Target, a bacterial DUF3846 domain-containing protein: MARLYEPSGRDSECTPHNGKKFTLAELQALVGGYIEMVRIPGDAGKRVFFVDEEGRLKKLPPNVRASHIAGQLLVGNAVLCSPKEVD

Starting binder, a 121-residue nanobody: QVQLQESGGGLVQPGGSLRLSCAASGRISSDASYSWFRQAPGKEREFVAVAFFNIGNTFYADSVQGRFTVSRDDAKNTVYLQMNSLKPEDTAVYYCAIRQQTRYVVEPYYWGQGTQVTVSA

Here is the predicted structure of the unmutated complex.
Amino acid sequence: MARLYEPSGRDSECTPHNGKKFTLAELQALVGGYIEMVRIPGDAGKRVFFVDEEGRLKKLPPNVRASHIAGQLLVGNAVLCSPKEVD
Amino acid sequence: QVQLQESGGGLVQPGGSLRLSCAASGRISSDASYSWFRQAPGKEREFVAVAFFNIGNTFYADSVQGRFTVSRDDAKNTVYLQMNSLKPEDTAVYYCAIRQQTRYVVEPYYWGQGTQVTVSA
């Protein structure tokens, strides 16, 4: 089950429109820009984050919760999902 | 190949307005982003704005928020930067740039030539 983590600390469930896989455009809309995939150390590729590829350029705020899960600084909206949930 | 041509720069008094244009020629994906950057003498190139017209999202740097607006004329393949309430610190060469993404690969920026904006009494 995919989740959107916001810099405010809010998180919410998100699902692809077709019920199976997110399109590139859907992920871009959730993060507000081009997406970058971030792997989670020690997760064996079971889950990944998608974040705004230009988040540092835009000076987006830190995402404390997502950063903790990912083990590295993430900024802006962060979508946690399985690679099986993306095209 | 894609070519970008900025225009609309010039000399304007503080508090004035200018509209910059970025005309694109060649094939551009409908999901490409259009960005504006600026560079003042002796400074690093600075992000101004980016628009994702396909998803309806536009982001502005804090220094221009509320004063600058990005728009597009679909018929002319042209993107605009409307600059209102101009200040001397907005003086710079303004560049438009295009990016696109194919799956997880974000392509490098393709840059225009730049147009000079000078805000001076």

Numbering is sequential along each chain, rather than by an antibody scheme. The site centres on target Y34, in a loop with G32 and G33, which meets binder S33 in CDR1, F52 in CDR2, and R99, Q101 and V106 in CDR3. Around it the target offers a helix bearing L24, Q28 and A29, a hydrophobic strand patch of I35, M37 and F50, and an acidic pair, E53 and E54, followed by L57, K58 and L60.

Every structure and outcome here is a computed prediction, not a laboratory measurement. Each mutant is built on and compared with the reference, the best design so far.

## I55T and Y104V

If I55T and Y104V are made, binding is likely to be poorer. In the reference, binder I55 rests against target Q28 and A29, and Y104 covers the hydrophobic patch. Both edits remove nonpolar surface, a plausible cost, but the mutant cannot be placed reliably and neither edit can be singled out.

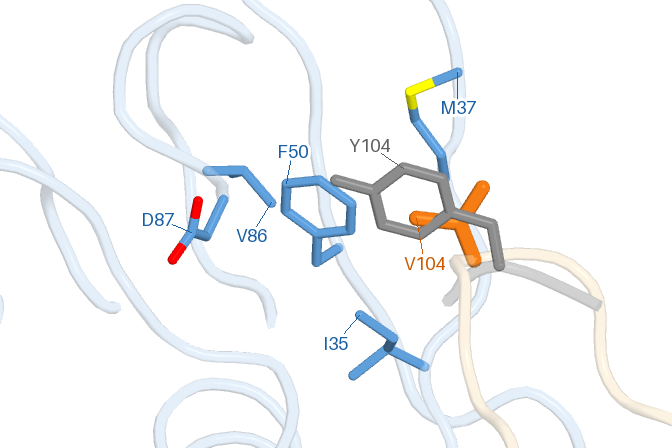
Y104V near target I35, M37 and F50, with the old side chain gray, the new one orange and target residues blue. The close-ups each come from a single predicted structure, whose polar contacts are dashed; the discussion ignores those that don't recur across predictions.

## F52Y and P108K

The predicted affinity with F52Y and P108K far exceeds that of the reference. Binder Y52 keeps the ring contacts with target G33 and Y34, and also touches and hydrogen-bonds to K58. Elsewhere, binder N54 gains a hydrogen bond to target Q28, and R99 shifts its packing from Y34 to E54. Position 108 has no lasting contact either way, so the added hydroxyl is the likelier cause, though an effect on CDR3 shape is possible. Both edits are carried forward.

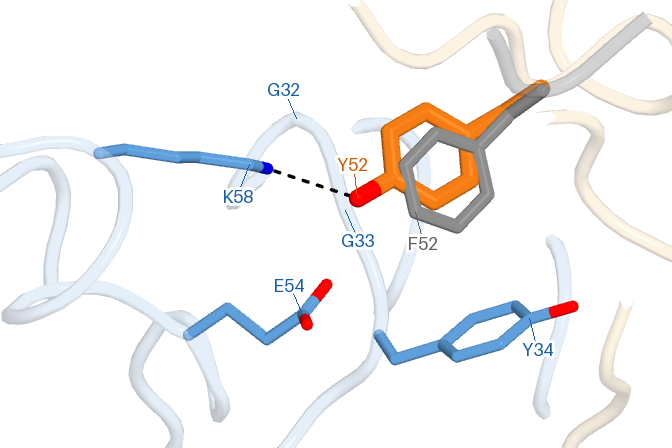
F52Y beside target G33, Y34 and K58.

## Y52H and Y104R

The bottom line on Y52H and Y104R is poorer predicted binding. Binder H52 stays against target G33 and Y34 but no longer reaches K58. Of the target residues under Y104, namely I35, M37, F50 and V86, arginine retains only M37. Either loss could matter, and the reference stands.

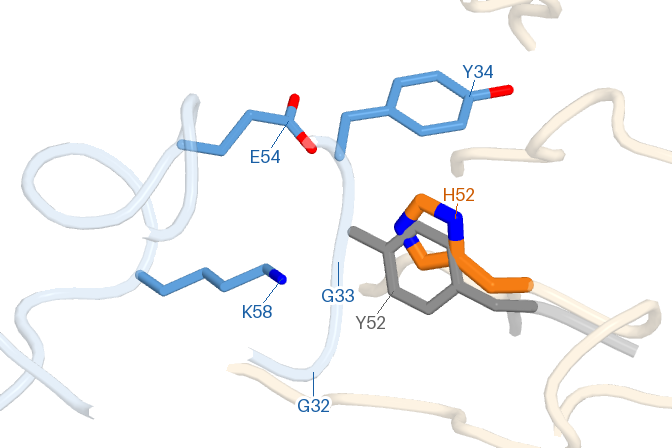
Y52H with target G33, Y34 and K58.

## S33I and Q100L

In the S33I, Q100L mutant, modelled binding is greatly diminished. Binder S33 hydrogen-bonds to target Y34 through backbone and side chain, whereas Q100 only grazes it. Isoleucine may crowd this close approach, but there is no dependable model of the mutant complex to confirm it.

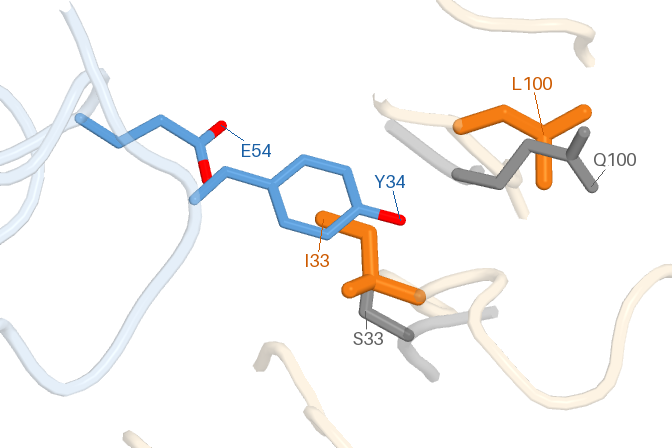
S33I and Q100L near target Y34 and E54.

## S33T and I55L

The complex bearing S33T and I55L is likely much looser than the reference. Binder T33 still touches target Y34 but loses its hydrogen bonds, while L55 trades target A25 for G33. The bond from binder N54 to Q28 and the contact from F59 to L60 also vanish, suggesting that even these conservative edits disturb how the binder sits.

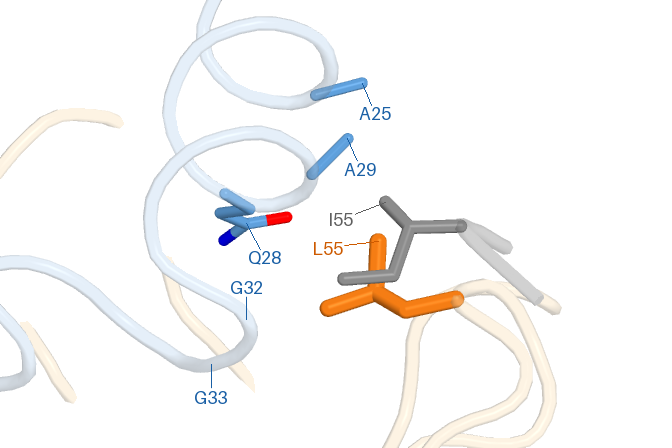
I55L among target A25, Q28, A29 and G33.

## I55G and T102N

Introduce I55G and T102N, and the prediction is a steep decline in binding. Glycine removes the side chain that lies against target A25, Q28 and A29, while binder T102 has only a marginal contact with L24 to lose. That casts suspicion on I55G, although the mutant's placement is uncertain.

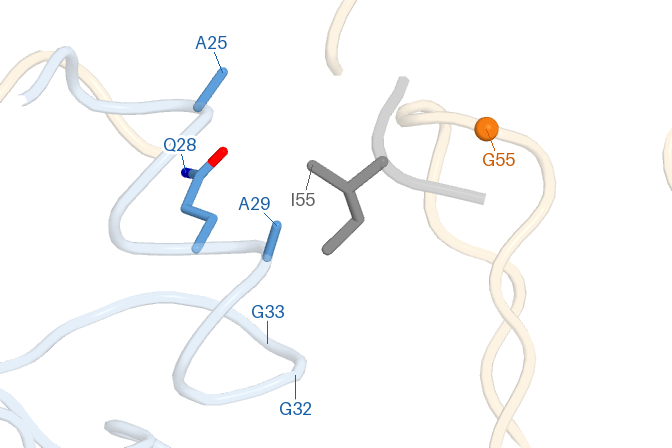
I55G opposite target A25, Q28 and A29.

## A32M and F59H

If A32M and F59H are made, binding is likely to be better. Binder H59 gives up target L60, stays against K58 and adds a hydrogen bond to its backbone. Binder position 32 only brushes Y34 before and after, and N54 loses its bond to Q28. The new backbone bond is a reasonable explanation, though it is not isolated. Both edits join the reference.

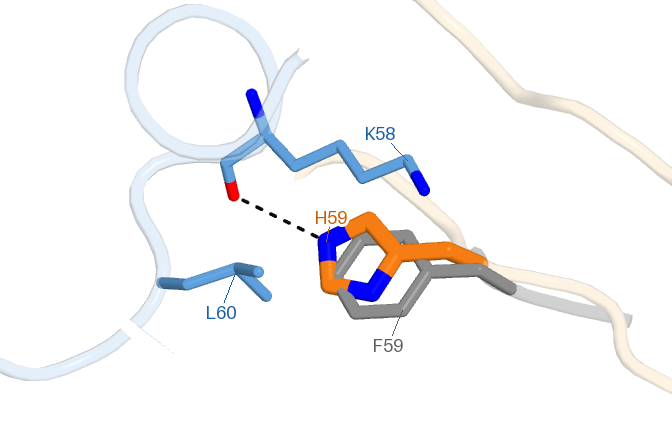
F59H beside target K58 and L60.

## Y52L and Y109K

The computed affinity with Y52L and Y109K trails that of the reference. Binder L52 keeps target G33 and Y34 but loses K58, and binder I55 and N57 lose interactions with G32. K109 turns a hydrogen bond to target E54 into a salt bridge. As with histidine at 52, the decline may reflect the missing link to K58.

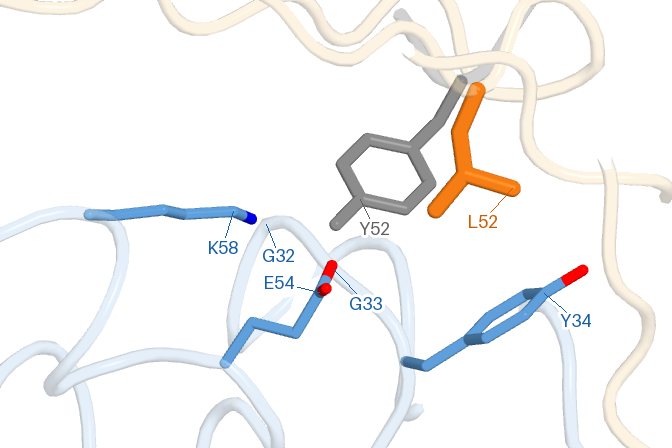
Y52L near target G32, G33, Y34 and K58.

## N54H and Y109R

For N54H and Y109R, the verdict is improved predicted binding. Binder H54 hydrogen-bonds to target Q28, which N54 now scarcely reaches. R109 replaces tyrosine's hydrogen bond to target E54 with a salt bridge, while binder R99 loses its packing there. Either edit could supply the gain, and both are kept.

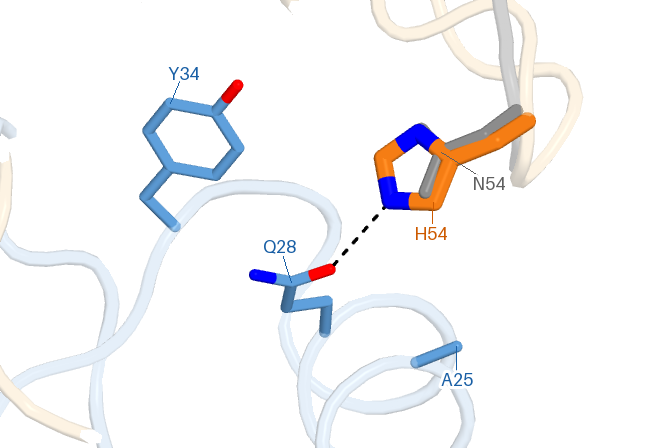
N54H with target A25, Q28 and Y34.

## Y52W and R99H

With Y52W and R99H, expected binding is sharply diminished. Binder W52 touches the same target residues as tyrosine but lacks the hydrogen bond to K58. H99 keeps the backbone bond to target Y34 and leans on that residue, yet forfeits the salt bridges to E53 and E54. A short, mostly neutral histidine is probably a poor partner for the acidic pair, though both edits may contribute.

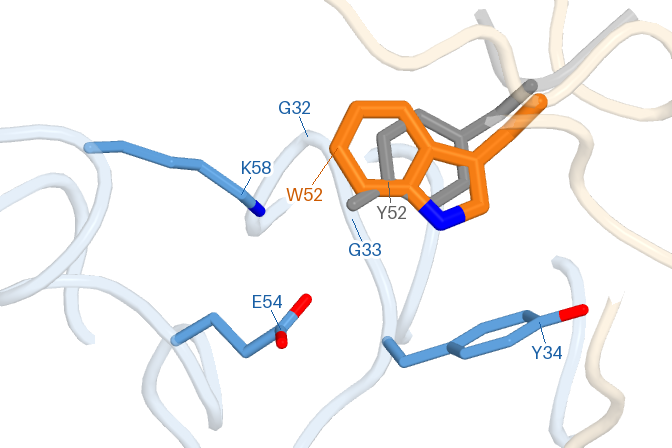
Y52W beside target G33, Y34 and K58.

## S33M and V50D

The complex formed with S33M and V50D is likely looser. Binder M33 preserves the backbone bond and packing that serine makes with target Y34 in this reference. D50 forms a salt bridge with target K58, which valine hardly contacts, but brings negative charge close to E54, and binder Y52 loses its packing against K58. Repulsion and competition for the lysine may outweigh the new bridge.

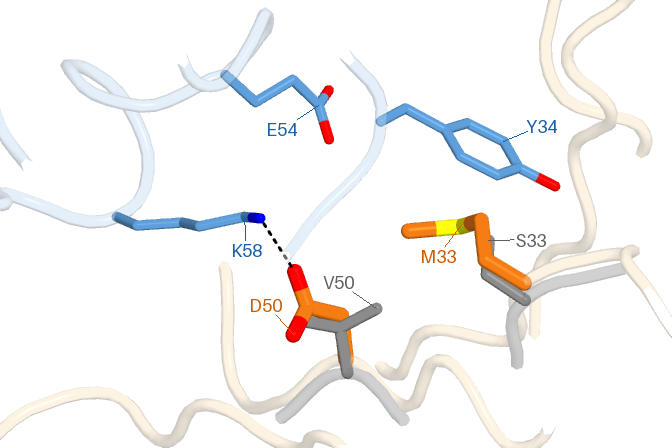
S33M and V50D near target Y34, E54 and K58.

## T102V and R109Y

Introduce T102V and R109Y, and no real shift in binding is predicted. Binder position 102 loses its faint contact with target L24, and 109 returns from a salt bridge to a hydrogen bond with E54. The bridge therefore looks dispensable, which points to N54H for the earlier gain. The reference keeps T102 and R109.

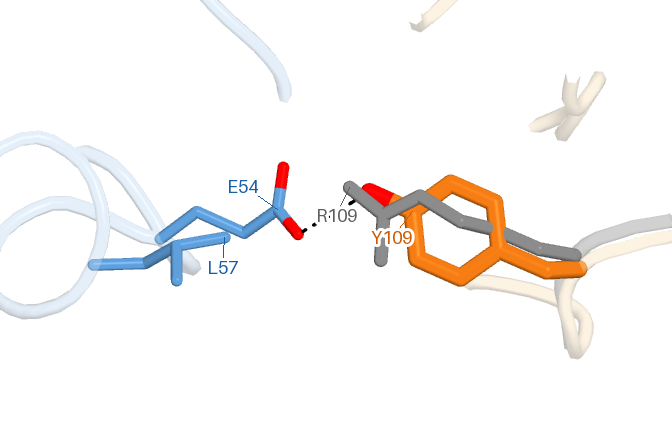
R109Y beside target E54 and L57.

## D31P and N57H

If D31P and N57H are made, binding is likely to weaken. Binder H57 reproduces asparagine's contacts with target G32, although I55 loses touch with that glycine. P31 loses the backbone hydrogen bond from binder D31 to target Y34. Proline restricts the backbone and has no amide hydrogen, making it the more probable cause.

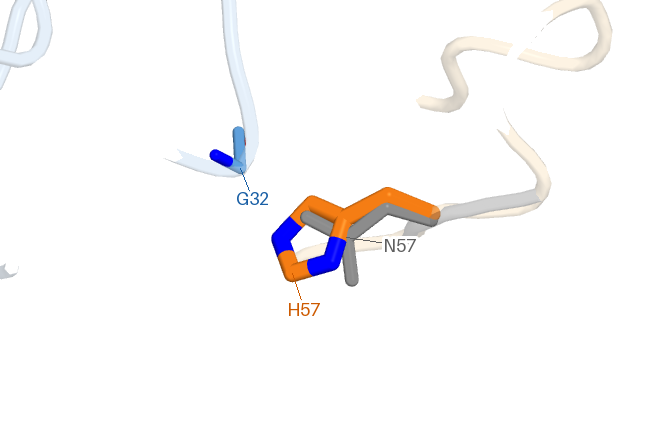
N57H next to target G32.

## Y104R and V106I

The predicted affinity with Y104R and V106I roughly equals that of the reference. Binder I106 meets target Y34 and E53 as valine does, while R104 keeps only F50 of the hydrophobic patch. Broad coverage of that patch appears unnecessary here, suggesting that Y52H was the greater problem in the earlier Y104R mutant. Neither edit is adopted.

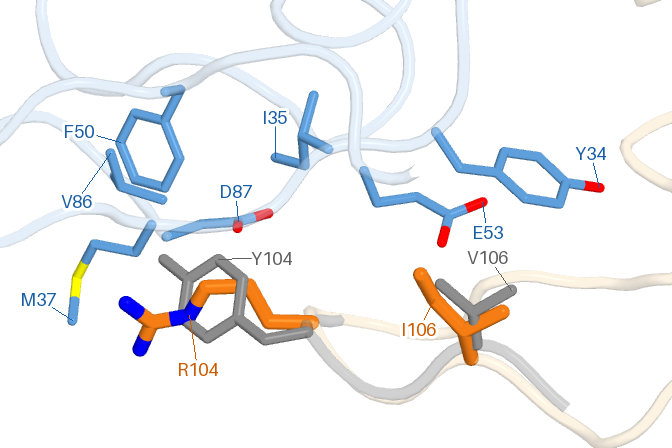
Y104R and V106I with target Y34, M37, F50 and E53.

## Y104F and R109G

The bottom line on Y104F and R109G is essentially unchanged predicted binding. Binder F104 retains target I35, M37, F50 and V86 without the hydroxyl. G109 has no persistent contact, again suggesting that the bridge from 109 to target E54 adds little. The reference stays as it is.

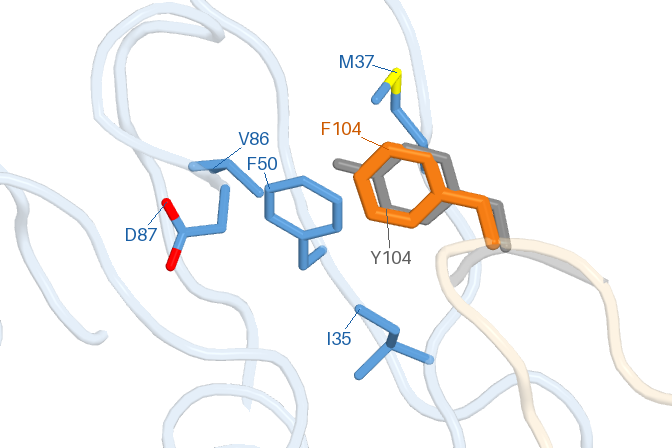
Y104F by target I35, M37, F50 and V86.

## M32L and R99Y

In the M32L, R99Y mutant, computed binding is diminished. Binder position 32 remains at the fringe of target Y34. Y99 keeps the backbone bond to Y34 and rests against it, but offers E53 and E54 hydrogen bonds in place of salt bridges. Together with the R99H mutant, this suggests that positive charge matters at 99.

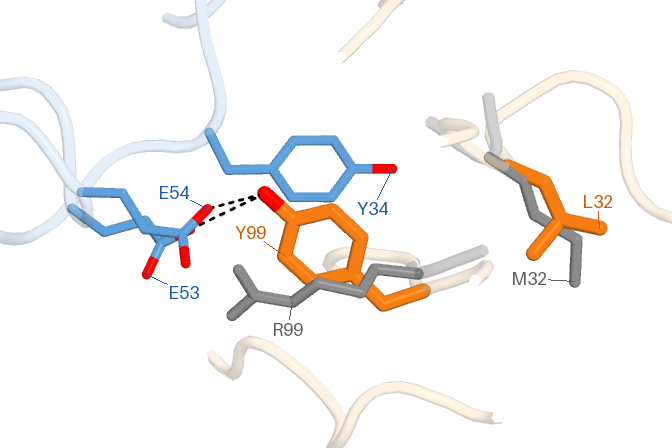
R99Y and M32L near target Y34, E53 and E54.

## M32A and I55V

The complex carrying M32A and I55V is likely less tight than the reference. Binder A32 skims target Y34 just as methionine does. The shorter V55 keeps target A29 but loses Q28 and G32, which is the more visible explanation, although an indirect role for M32 remains possible.

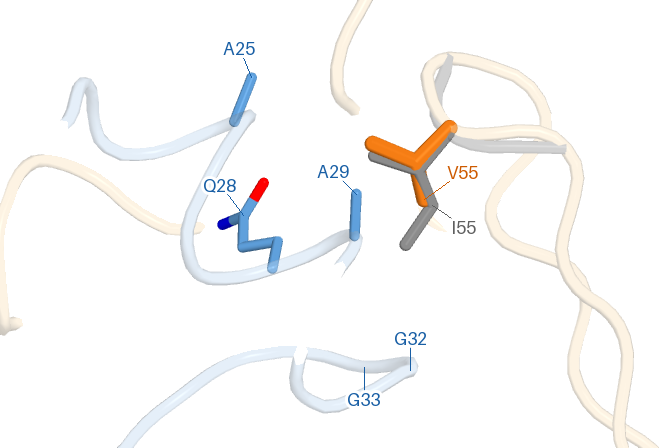
I55V among target Q28, A29 and G32.

## N57Y and Q101L

Introduce N57Y and Q101L, and predicted binding falls a long way. In the reference, binder N57 hydrogen-bonds to the backbone of target G32. Q101 lies against target L24 and Y34 while bonding to Q28 and the I35 backbone. Leucine cannot make those bonds and tyrosine may be too bulky at 57, but no trustworthy arrangement emerges to separate the effects.

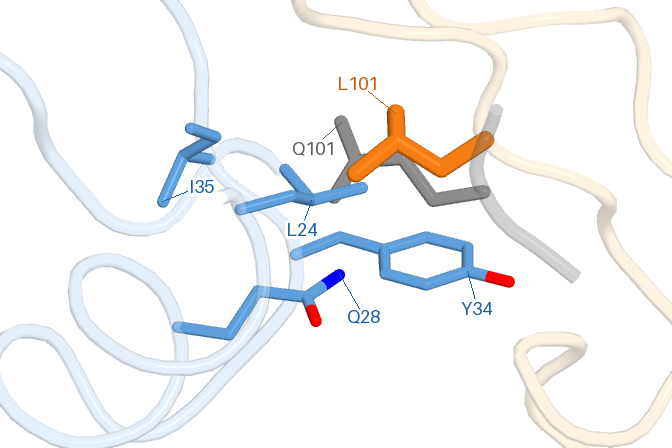
Q101L with target L24, Q28, Y34 and I35.

## What the target wants

The best design carries A32M, F52Y, N54H, F59H, P108K and Y109R. Its interface is modelled with confidence, and it is predicted to bind far better than the start.

Final sequence: QVQLQESGGGLVQPGGSLRLSCAASGRISSDMSYSWFRQAPGKEREFVAVAYFHIGNTHYADSVQGRFTVSRDDAKNTVYLQMNSLKPEDTAVYYCAIRQQTRYVVEKRYWGQGTQVTVSA

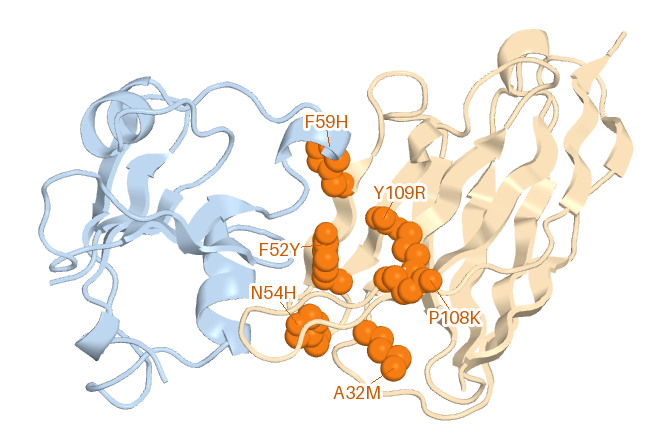
The whole final complex, with the target pale blue, the binder pale orange and side chains that differ from the start as orange spheres.

Because the edits come in pairs, preferences at single positions are inferences. The predictions favor a binder that holds target Y34 through backbone hydrogen bonds from 31, 33 and 99, with tyrosine at 52 reaching K58 and arginine at 99 pairing with E53 and E54. Around that core they favor isoleucine at 55 against the target helix, and hydrogen-bonding side chains at the rim: H54 and Q101 for target Q28, and N57 and H59 for exposed backbone. Framework F37 and F47 cover target L57.

Binder positions 102, 104 and 109 look more tolerant, and 106 accepts valine or isoleucine. The predictions disfavor mutants with proline at 31, a residue larger than serine at 33, an acid at 50 near target E54, or any tested replacement of Y52, I55 or R99, as well as the combination of N57Y and Q101L.